Replacements in a nanobody designed against an Alicyclobacillus Mov34/MPN/PAD-1 family protein

Target sequence: MPTWNLILSSEAPEWWGPPLAAEAAQWADTCWPDEALGWFCRTRAGQVVFRSIRVEATPYHFSIRPSDLVDWAYHLHDAGECVLASFHSHPMGGDSFSCADRRLALWAPWHVLFVSSPGGWVLRFARTTKT

Starting nanobody, numbered sequentially along the chain: QVQLQESGGGLVQPGGSLRLSCSASGSISSNSVMGWYRQALGKQRELVANITSDGKTSYIDSVKGRFTISRDNAKNMVYLQMNSLKPEDTAVYFCNAAIFDGGGLEIRYSYWGQGTQVTVSS

A model of the two together, with the target as the first chain:
Amino acid sequence: MPTWNLILSSEAPEWWGPPLAAEAAQWADTCWPDEALGWFCRTRAGQVVFRSIRVEATPYHFSIRPSDLVDWAYHLHDAGECVLASFHSHPMGGDSFSCADRRLALWAPWHVLFVSSPGGWVLRFARTTKT
Amino acid sequence: QVQLQESGGGLVQPGGSLRLSCSASGSISSNSVMGWYRQALGKQRELVANITSDGKTSYIDSVKGRFTISRDNAKNMVYLQMNSLKPEDTAVYFCNAAIFDGGGLEIRYSYWGQGTQVTVSS
């Protein structure tokens, strides 16, 4: 079986910027104290947007069926959008990736993680690679 | 700590105008994005407009051409000029400040105001 690595990157994706970070932070703040999920997508017109995902979540994990992820991916593809990154937050802190986090991250070349810190969020960027 | 205080909300008729203000206590660095969000009754809070410290703006489609965000960095103020108001603009409006470290890899602080009510009805 191929193994997947989710490798932390010292650099942000080329499309990353403060306005997108602020939108994701707003969503993470809204979901507090539960984990927040989302996608960063490129629209048909070429714009990068943040798309929030409502899921059943707790402060420590989220629950989403793999079939729901497939349905979301097909919906975005049919709309002419591509997924640039998956997103989630750790409101309880820690920058370790769970199995569920890795399954979410497989749908995109990048993963963006917001880790709770006093007064804000520490941002982590990761890439998915086959070994 | 930074505290944000919104003002300028109220009741207006459709087609009317309001100007929201947000004052920040404390230092808002040049590494910040300030924004206005709104939450209508029973709905999820949504972005209205963002402005970077160097003045780059963005708006959601439903407010483009009607709303203008601006900031005065010297006074630590952010404004939202709302023209041609519609009943669907009725919501509580929140000011937000996201403050980044110099490298842009951290939102060191995310601050929210308490909100100001805007009601558009005849």
């Amino acid at each position: 079986m191929p193994t997947w690595n989710l490798i932390l990157s010292s650099e942000a994706p080329e499309w990353w910027g403060p306005p997108l970070a602020a939108e994701a932070a707003q969503w993470a703040d809204t979901c507090w104290p539960d984990e927040a999920l989302g996608w960063f997508c490129r629209t048909r017109a070429g714009q990068v947007v943040f798309r929030s995902i409502r899921v059943e979540a707790t402060p420590y994990h989220f629950s989403i069926r793999p079939s729901d992820l497939v349905d979301w991916a097909y919906h975005l593809h049919d709309a002419g959008e591509c997924v640039l990154a998956s997103f989630h937050s750790h409101p309880m802190g820690g920058d370790s990736f769970s199995c569920a986090d890795r399954r979410l991250a497989l749908w995109a070349p990048w993963h963006v993680l917001f880790v709770s810190s006093p007064g804000g969020w520490v941002l982590r960027f990761a890439r998915t690679t086959k070994t | 700590q930074v505290q944000l205080q919104e003002s300028g909300g109220g009741l207006v008729q459709p087609g009317g105008s309001l100007r929201l203000s947000c004052s920040a206590s404390g230092s808002i660095s040049s590494n910040s994005v300030m924004g206005w969000y709104r939450q209508a009754l029973g709905k999820q809070r949504e972005l209205v407009a963002n402005i970077t410290s160097d003045g780059k703006t963005s708006y959601i489609d439903s407010v483009k051409g009607r709303f203008t965000i601006s900031r005065d960095n010297a006074k630590n103020m952010v404004y939202l000029q709302m023209n041609s108001l519609k009943p669907e603009d009725t919501a509580v409006y929140f000011c937000n400040a996201a403050i980044f470290d110099g490298g842009g890899l951290e939102i060191r602080y995310s601050y929210w105001g308490q909100g100001t009510q805007v009601t558009v009805s005849s």

All structures here are computed, and each effect on binding is a judgement drawn from the predicted interface rather than a measurement.

Round 1 applies A98V to the starting nanobody, and predicted binding is improved. In CDR3, A98 only grazes A22 on a target helix, whereas V98 packs against it. The two extra methyl groups probably fill a small gap above the target's alanine. This design becomes the incumbent.

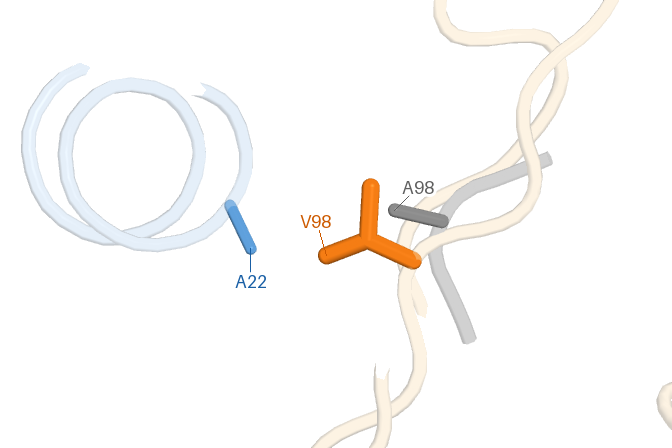
A98V beside target A22, with the old side chain in gray, the new one in orange and the target in blue. Each close-up shows one of several predicted models, with close polar atoms joined by dashes; a bond that most other predictions lack is treated as absent in the text.

Round 2 tries V33F+S110R, which underperforms in silico by a wide margin. In the incumbent, V33 of CDR1 rests on target P18 and A22, and S110 of CDR3 hydrogen-bonds to target D29. The variant cannot be placed with confidence, so its contacts are unknown. A ring may crowd the helix, or arginine may be too long despite a charge that suits D29. Both replacements are dropped, with neither singled out.

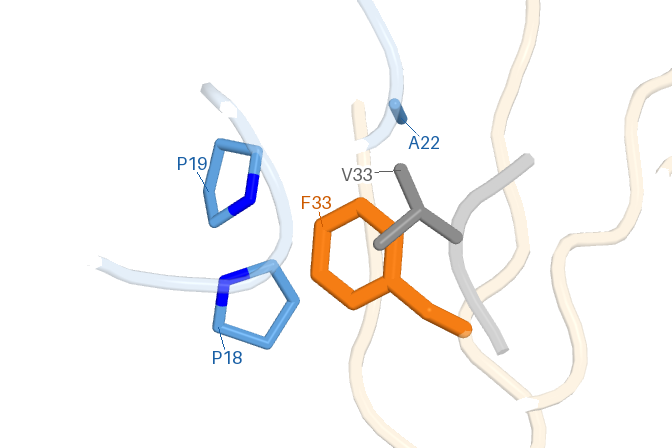
V33F with target P18, P19 and A22.

In round 3, T52Y has a strongly negative predicted effect. T52 in CDR2 lies against target P19, and with tyrosine there no reliable complex emerges. Aromatic rings often stack well on proline, but this spot seems to leave room only for a short side chain. T52 stays.

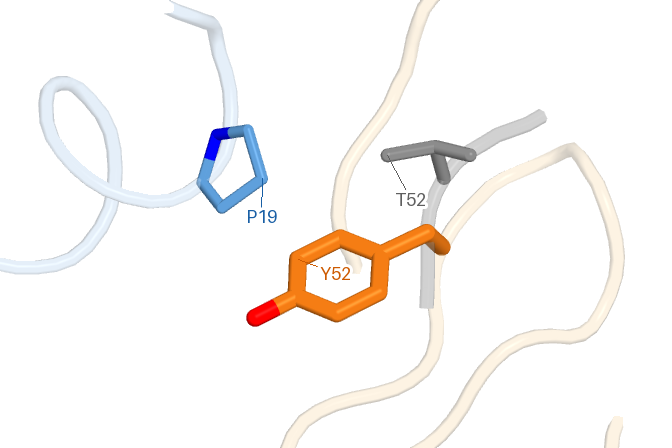
T52Y next to target P19.

Round 4 combines F100W+L105F in CDR3, and the pair is computed to be highly unfavorable. F100 covers target P18 and A21, while L105 leans on target F125 and forms a backbone hydrogen bond with L123 on the same strand. Both replacements add bulk, which may disturb how the loop spans helix and strand. The variant's placement is too uncertain to tell which matters, and the incumbent stands.

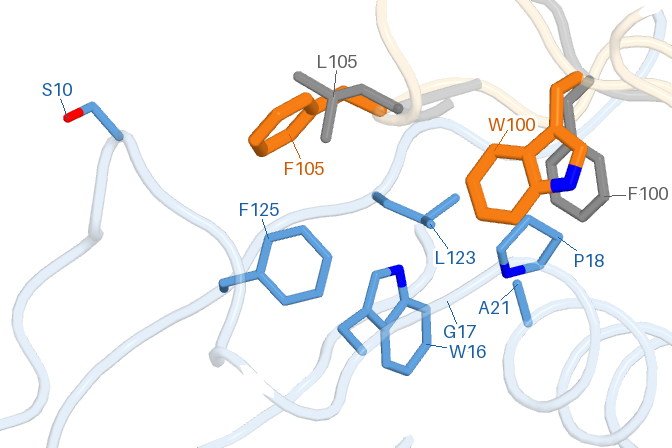
F100W+L105F among target residues including P18, A21, L123 and F125.

Round 5 brings L105Y+R108H, and the modelled interaction gets weaker. Y105 keeps the leucine's contacts with target L123 and F125 and adds hydrogen bonds to the target backbone at S10 and A12. H108, like the arginine before it, only brushes the target loop at G119 and G120. These contacts do not explain the decline, but they show that extra hydrogen bonds need not improve a design. Neither replacement is kept.

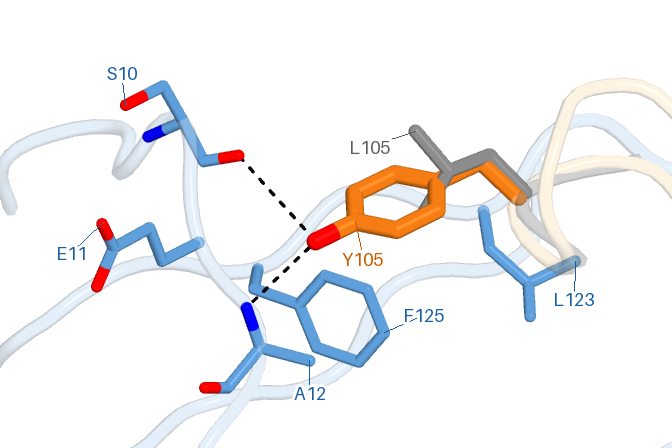
L105Y with target S10, A12, L123 and F125.

With V98L in round 6, predicted binding is sharply reduced. Valine fits against target A22, but leucine leaves the complex without a dependable arrangement. Read alongside round 1, this suggests a narrow size window, in which alanine underfills the space and leucine overfills it. The incumbent keeps V98.

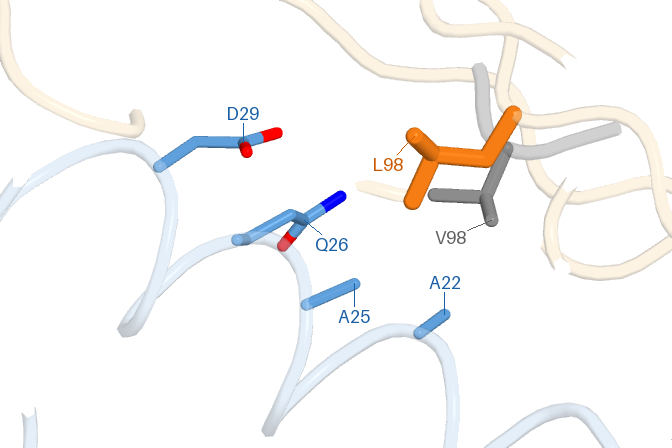
V98L facing target A22, A25, Q26 and D29.

Round 7 makes two CDR2 replacements, T52A+S58N, and the result outperforms the incumbent in silico. A52 still sits on target P19. S58 has no consistent partner, whereas N58 hydrogen-bonds to target E23 and Q47. The nanobody's unchanged N50 also begins to pack on P19 and bond to its backbone. The smaller alanine may let CDR2 settle closer while the amide reaches polar partners, though the two effects cannot be separated. Both are carried forward.

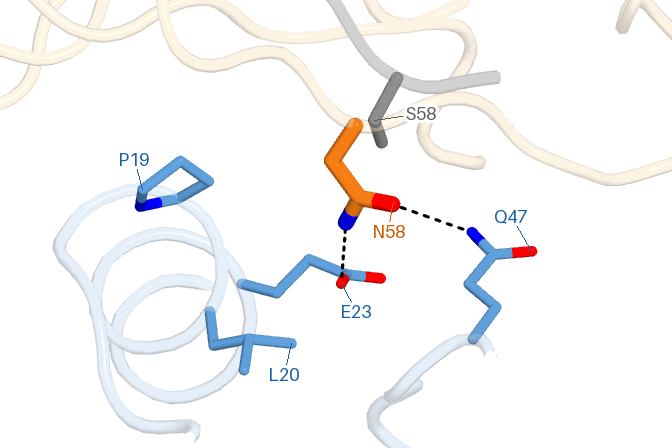
S58N with target P19, L20, E23 and Q47.

In round 8, E106I is computed to be favorable. The CDR3 glutamate makes only glancing contact with target W121, V122 and L123, and isoleucine is similarly loose against G119, W121 and V122. The clearer difference is next door, where the nanobody's I107 gains packing on target A21 and A25. A β-branched residue favors an extended backbone, so it may steady this stretch along the target strand and help seat its neighbor. I106 joins the incumbent.

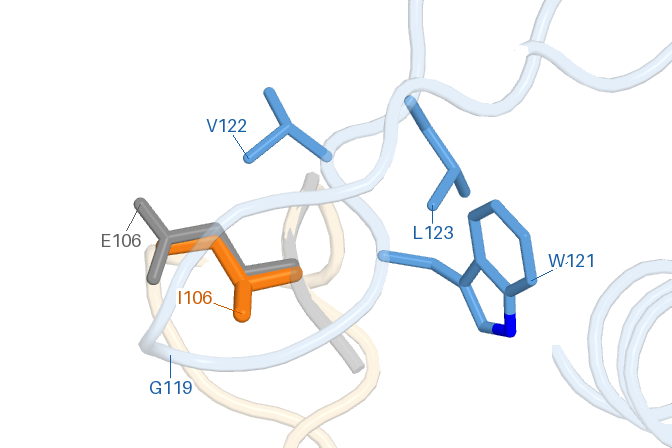
E106I alongside target G119, W121, V122 and L123.

Round 9 tests N50Q+L105K, and the predicted effect is negative. Q50 repeats the asparagine's packing and backbone bond at target P19, and K105 preserves the backbone bond with target L123. Elsewhere, the nanobody loses the contacts of A52 with target P19, N58 with E23 and K64 with Q47, although its S110 gains a bond to target D29. The longer glutamine may push CDR2 outward, but lysine could also contribute. The pair is discarded.

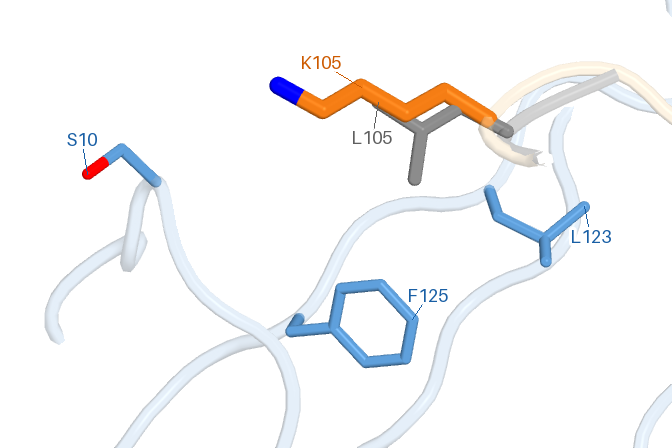
L105K near target S10, L123 and F125.

Round 10 introduces V33Y, and the modelled interaction gets much weaker. V33 is nestled against target P18, P19 and A22, and the tyrosine variant has no trustworthy fit. These small, rigid helix residues probably cannot make way for a ring. The same crowding could account for round 2, although that leaves S110R untested on its own. V33 remains.

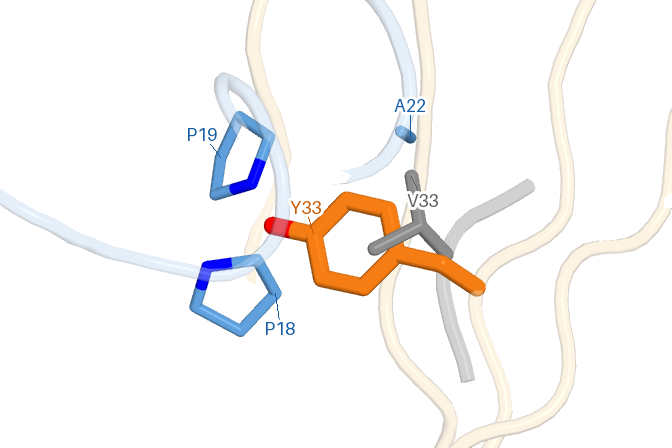
V33Y against target P18, P19 and A22.

In round 11, K56S leaves predicted binding essentially unchanged. Lysine and serine at this CDR2 position both just skim target P19. The residue appears to lie at the rim, where its length and charge matter little. The incumbent retains K56.

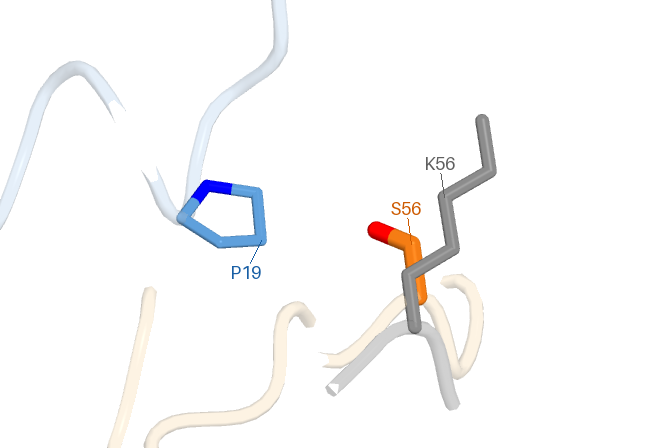
K56S near target P19.

Round 12 tries L105P, which is computed to be severely unfavorable. The leucine's backbone pairs with target L123, as the tyrosine and lysine backbones do in earlier rounds, but the proline variant yields no credible complex. Proline lacks an amide hydrogen and restricts the backbone, so it probably disrupts this strand pairing. L105 is kept.

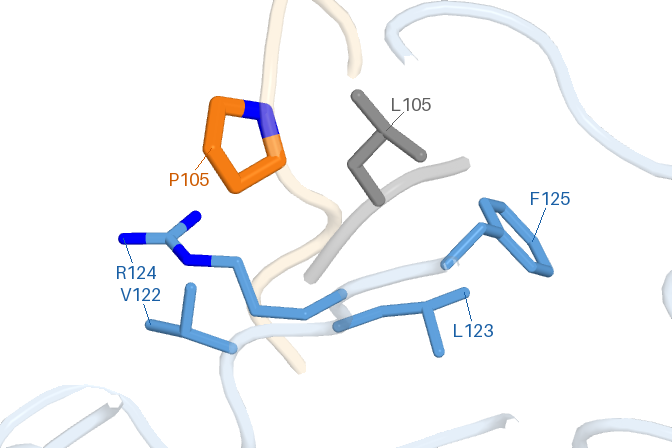
L105P beside target V122, L123, R124 and F125.

With I107M in round 13, predicted binding is reduced. I107 of CDR3 occupies a hydrophobic pocket between target helix residues A21 and A25 and strand residues F114 and L123, with its backbone bonded to target W121. Methionine retains all of this, and the nanobody's Y109 even gains packing on target G119 and G120 and a backbone bond to G119. No lost contact explains the result; a flexible side chain may simply cost more to hold in place. The replacement is set aside.

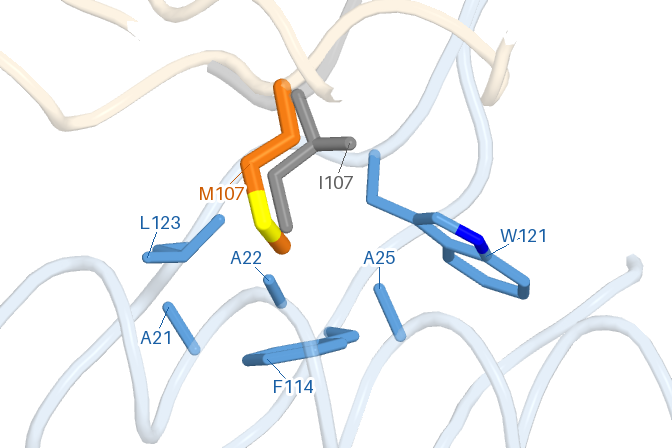
I107M among target A21, A22, A25, F114, W121 and L123.

Round 14 puts I107L in the same pocket, and it underperforms in silico. Leucine keeps the packing on target A21, F114 and L123 and the backbone bond with W121, but no longer packs on A25. Since methionine reaches A25 and also falls short, the likelier common explanation is that isoleucine's β-branched shape suits both the pocket and the extended backbone. I107 stays.

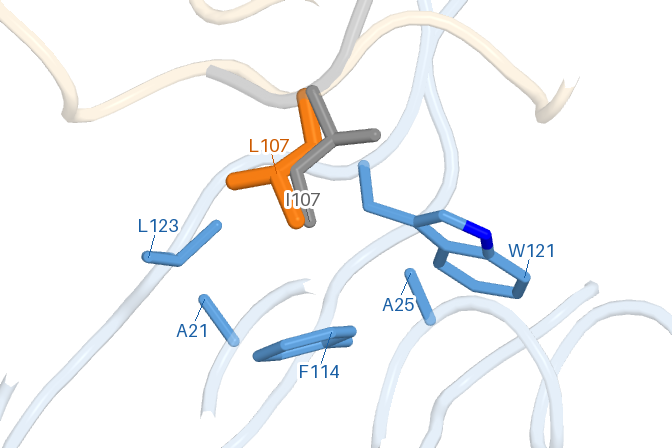
I107L among target A21, A25, F114, W121 and L123.

In round 15, S110N makes the modelled interaction stronger. By this stage S110 has only a faint contact with target D29, whereas N110 hydrogen-bonds to both Q26 and D29 on the helix. The nanobody's N96 gains a bond to Q26 as well. The amide reaches slightly farther than a hydroxyl and has separate donor and acceptor groups, which plausibly ties this polar patch together. The variant is the new incumbent.

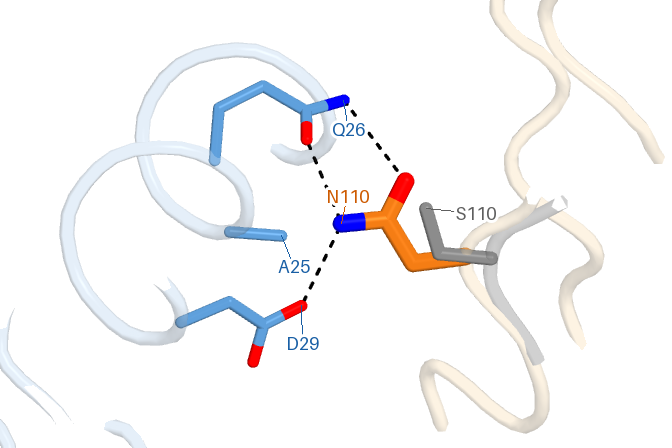
S110N with target A25, Q26 and D29.

Round 16 applies K56S to this updated design, and the predicted effect is neutral. K56 has no persistent target contact here, and serine merely grazes target P19. As in round 11, the position seems peripheral, and lysine stays.

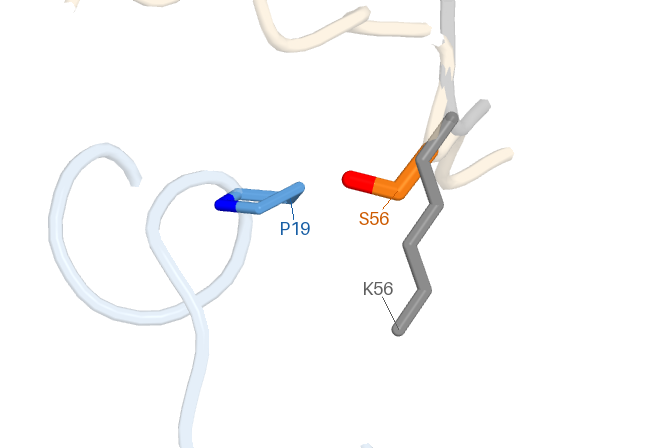
K56S in the vicinity of target P19.

Round 17 pairs F100L+Y109G in CDR3, and the variant performs about as well as the incumbent in silico. L100 holds on to target P18 but gives up the phenylalanine's packing on A21. Y109 has no stable partner, and G109 lightly touches target G119. The nanobody's L105 gains packing on target F125, while its I107 loses A21 and A25. Gains and losses may offset each other, though the contacts do not establish this. Neither replacement is adopted.

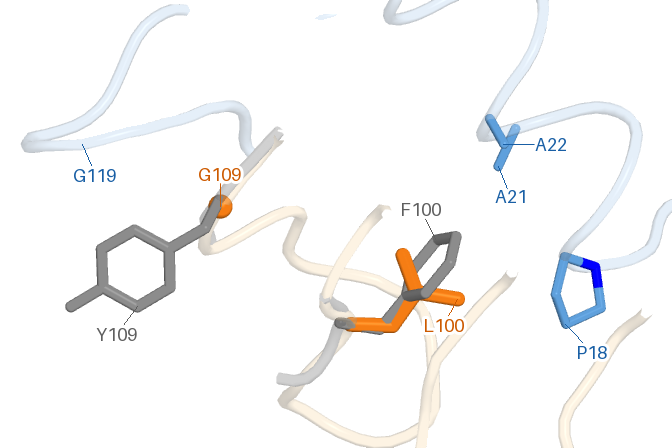
F100L+Y109G with target P18, A21, A22 and G119.

The best design overall is the incumbent from round 15, carrying T52A+S58N+A98V+E106I+S110N. It far outperforms the starting nanobody in silico, and its interface is predicted with confidence.

Its sequence: QVQLQESGGGLVQPGGSLRLSCSASGSISSNSVMGWYRQALGKQRELVANIASDGKTNYIDSVKGRFTISRDNAKNMVYLQMNSLKPEDTAVYFCNAVIFDGGGLIIRYNYWGQGTQVTVSS

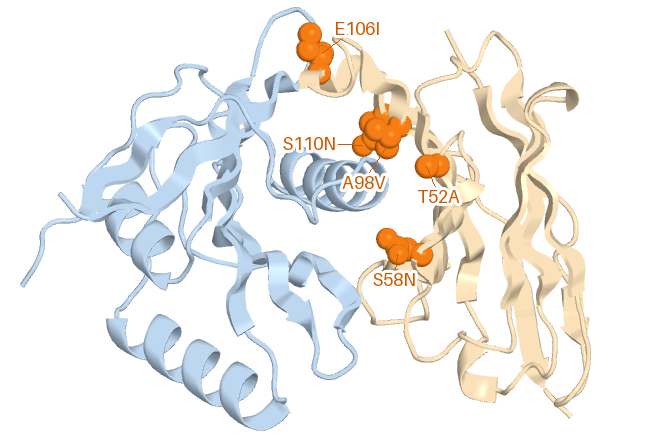
The final complex, with the target in pale blue, the nanobody in pale orange and side chains that differ from the start as orange spheres.

The predictions favor a binder that covers the target helix from P18 to D29 while running CDR3 along the W121 to L123 strand. Against target P18, P19 and A22, they favor compact side chains, namely the nanobody's V33, A52 and V98. Its N50 bonds to the P19 backbone, and F100 covers target P18 and A21, although leucine is tolerated at 100 together with Y109G. Along the strand, they favor backbone pairing through binder positions 105 and 107, isoleucine over glutamate at 106, and isoleucine over leucine or methionine in the pocket at 107.

The polar part of the helix is best served in these models by short amides, with the nanobody's N110 bonding to target Q26 and D29 and its N96 to Q26. Framework residues Y37 and W112 also pack on target Q26, L47 lies on target E23, and Y59 and K64 bond to target Q47. The nanobody's N58 is favored only as part of a pair with A52, and its hydrogen bonds are not evident in the final model. Binder position 56 appears indifferent to lysine or serine. The predictions argue most strongly against aromatic rings at binder positions 33 and 52, leucine at 98 and proline at 105.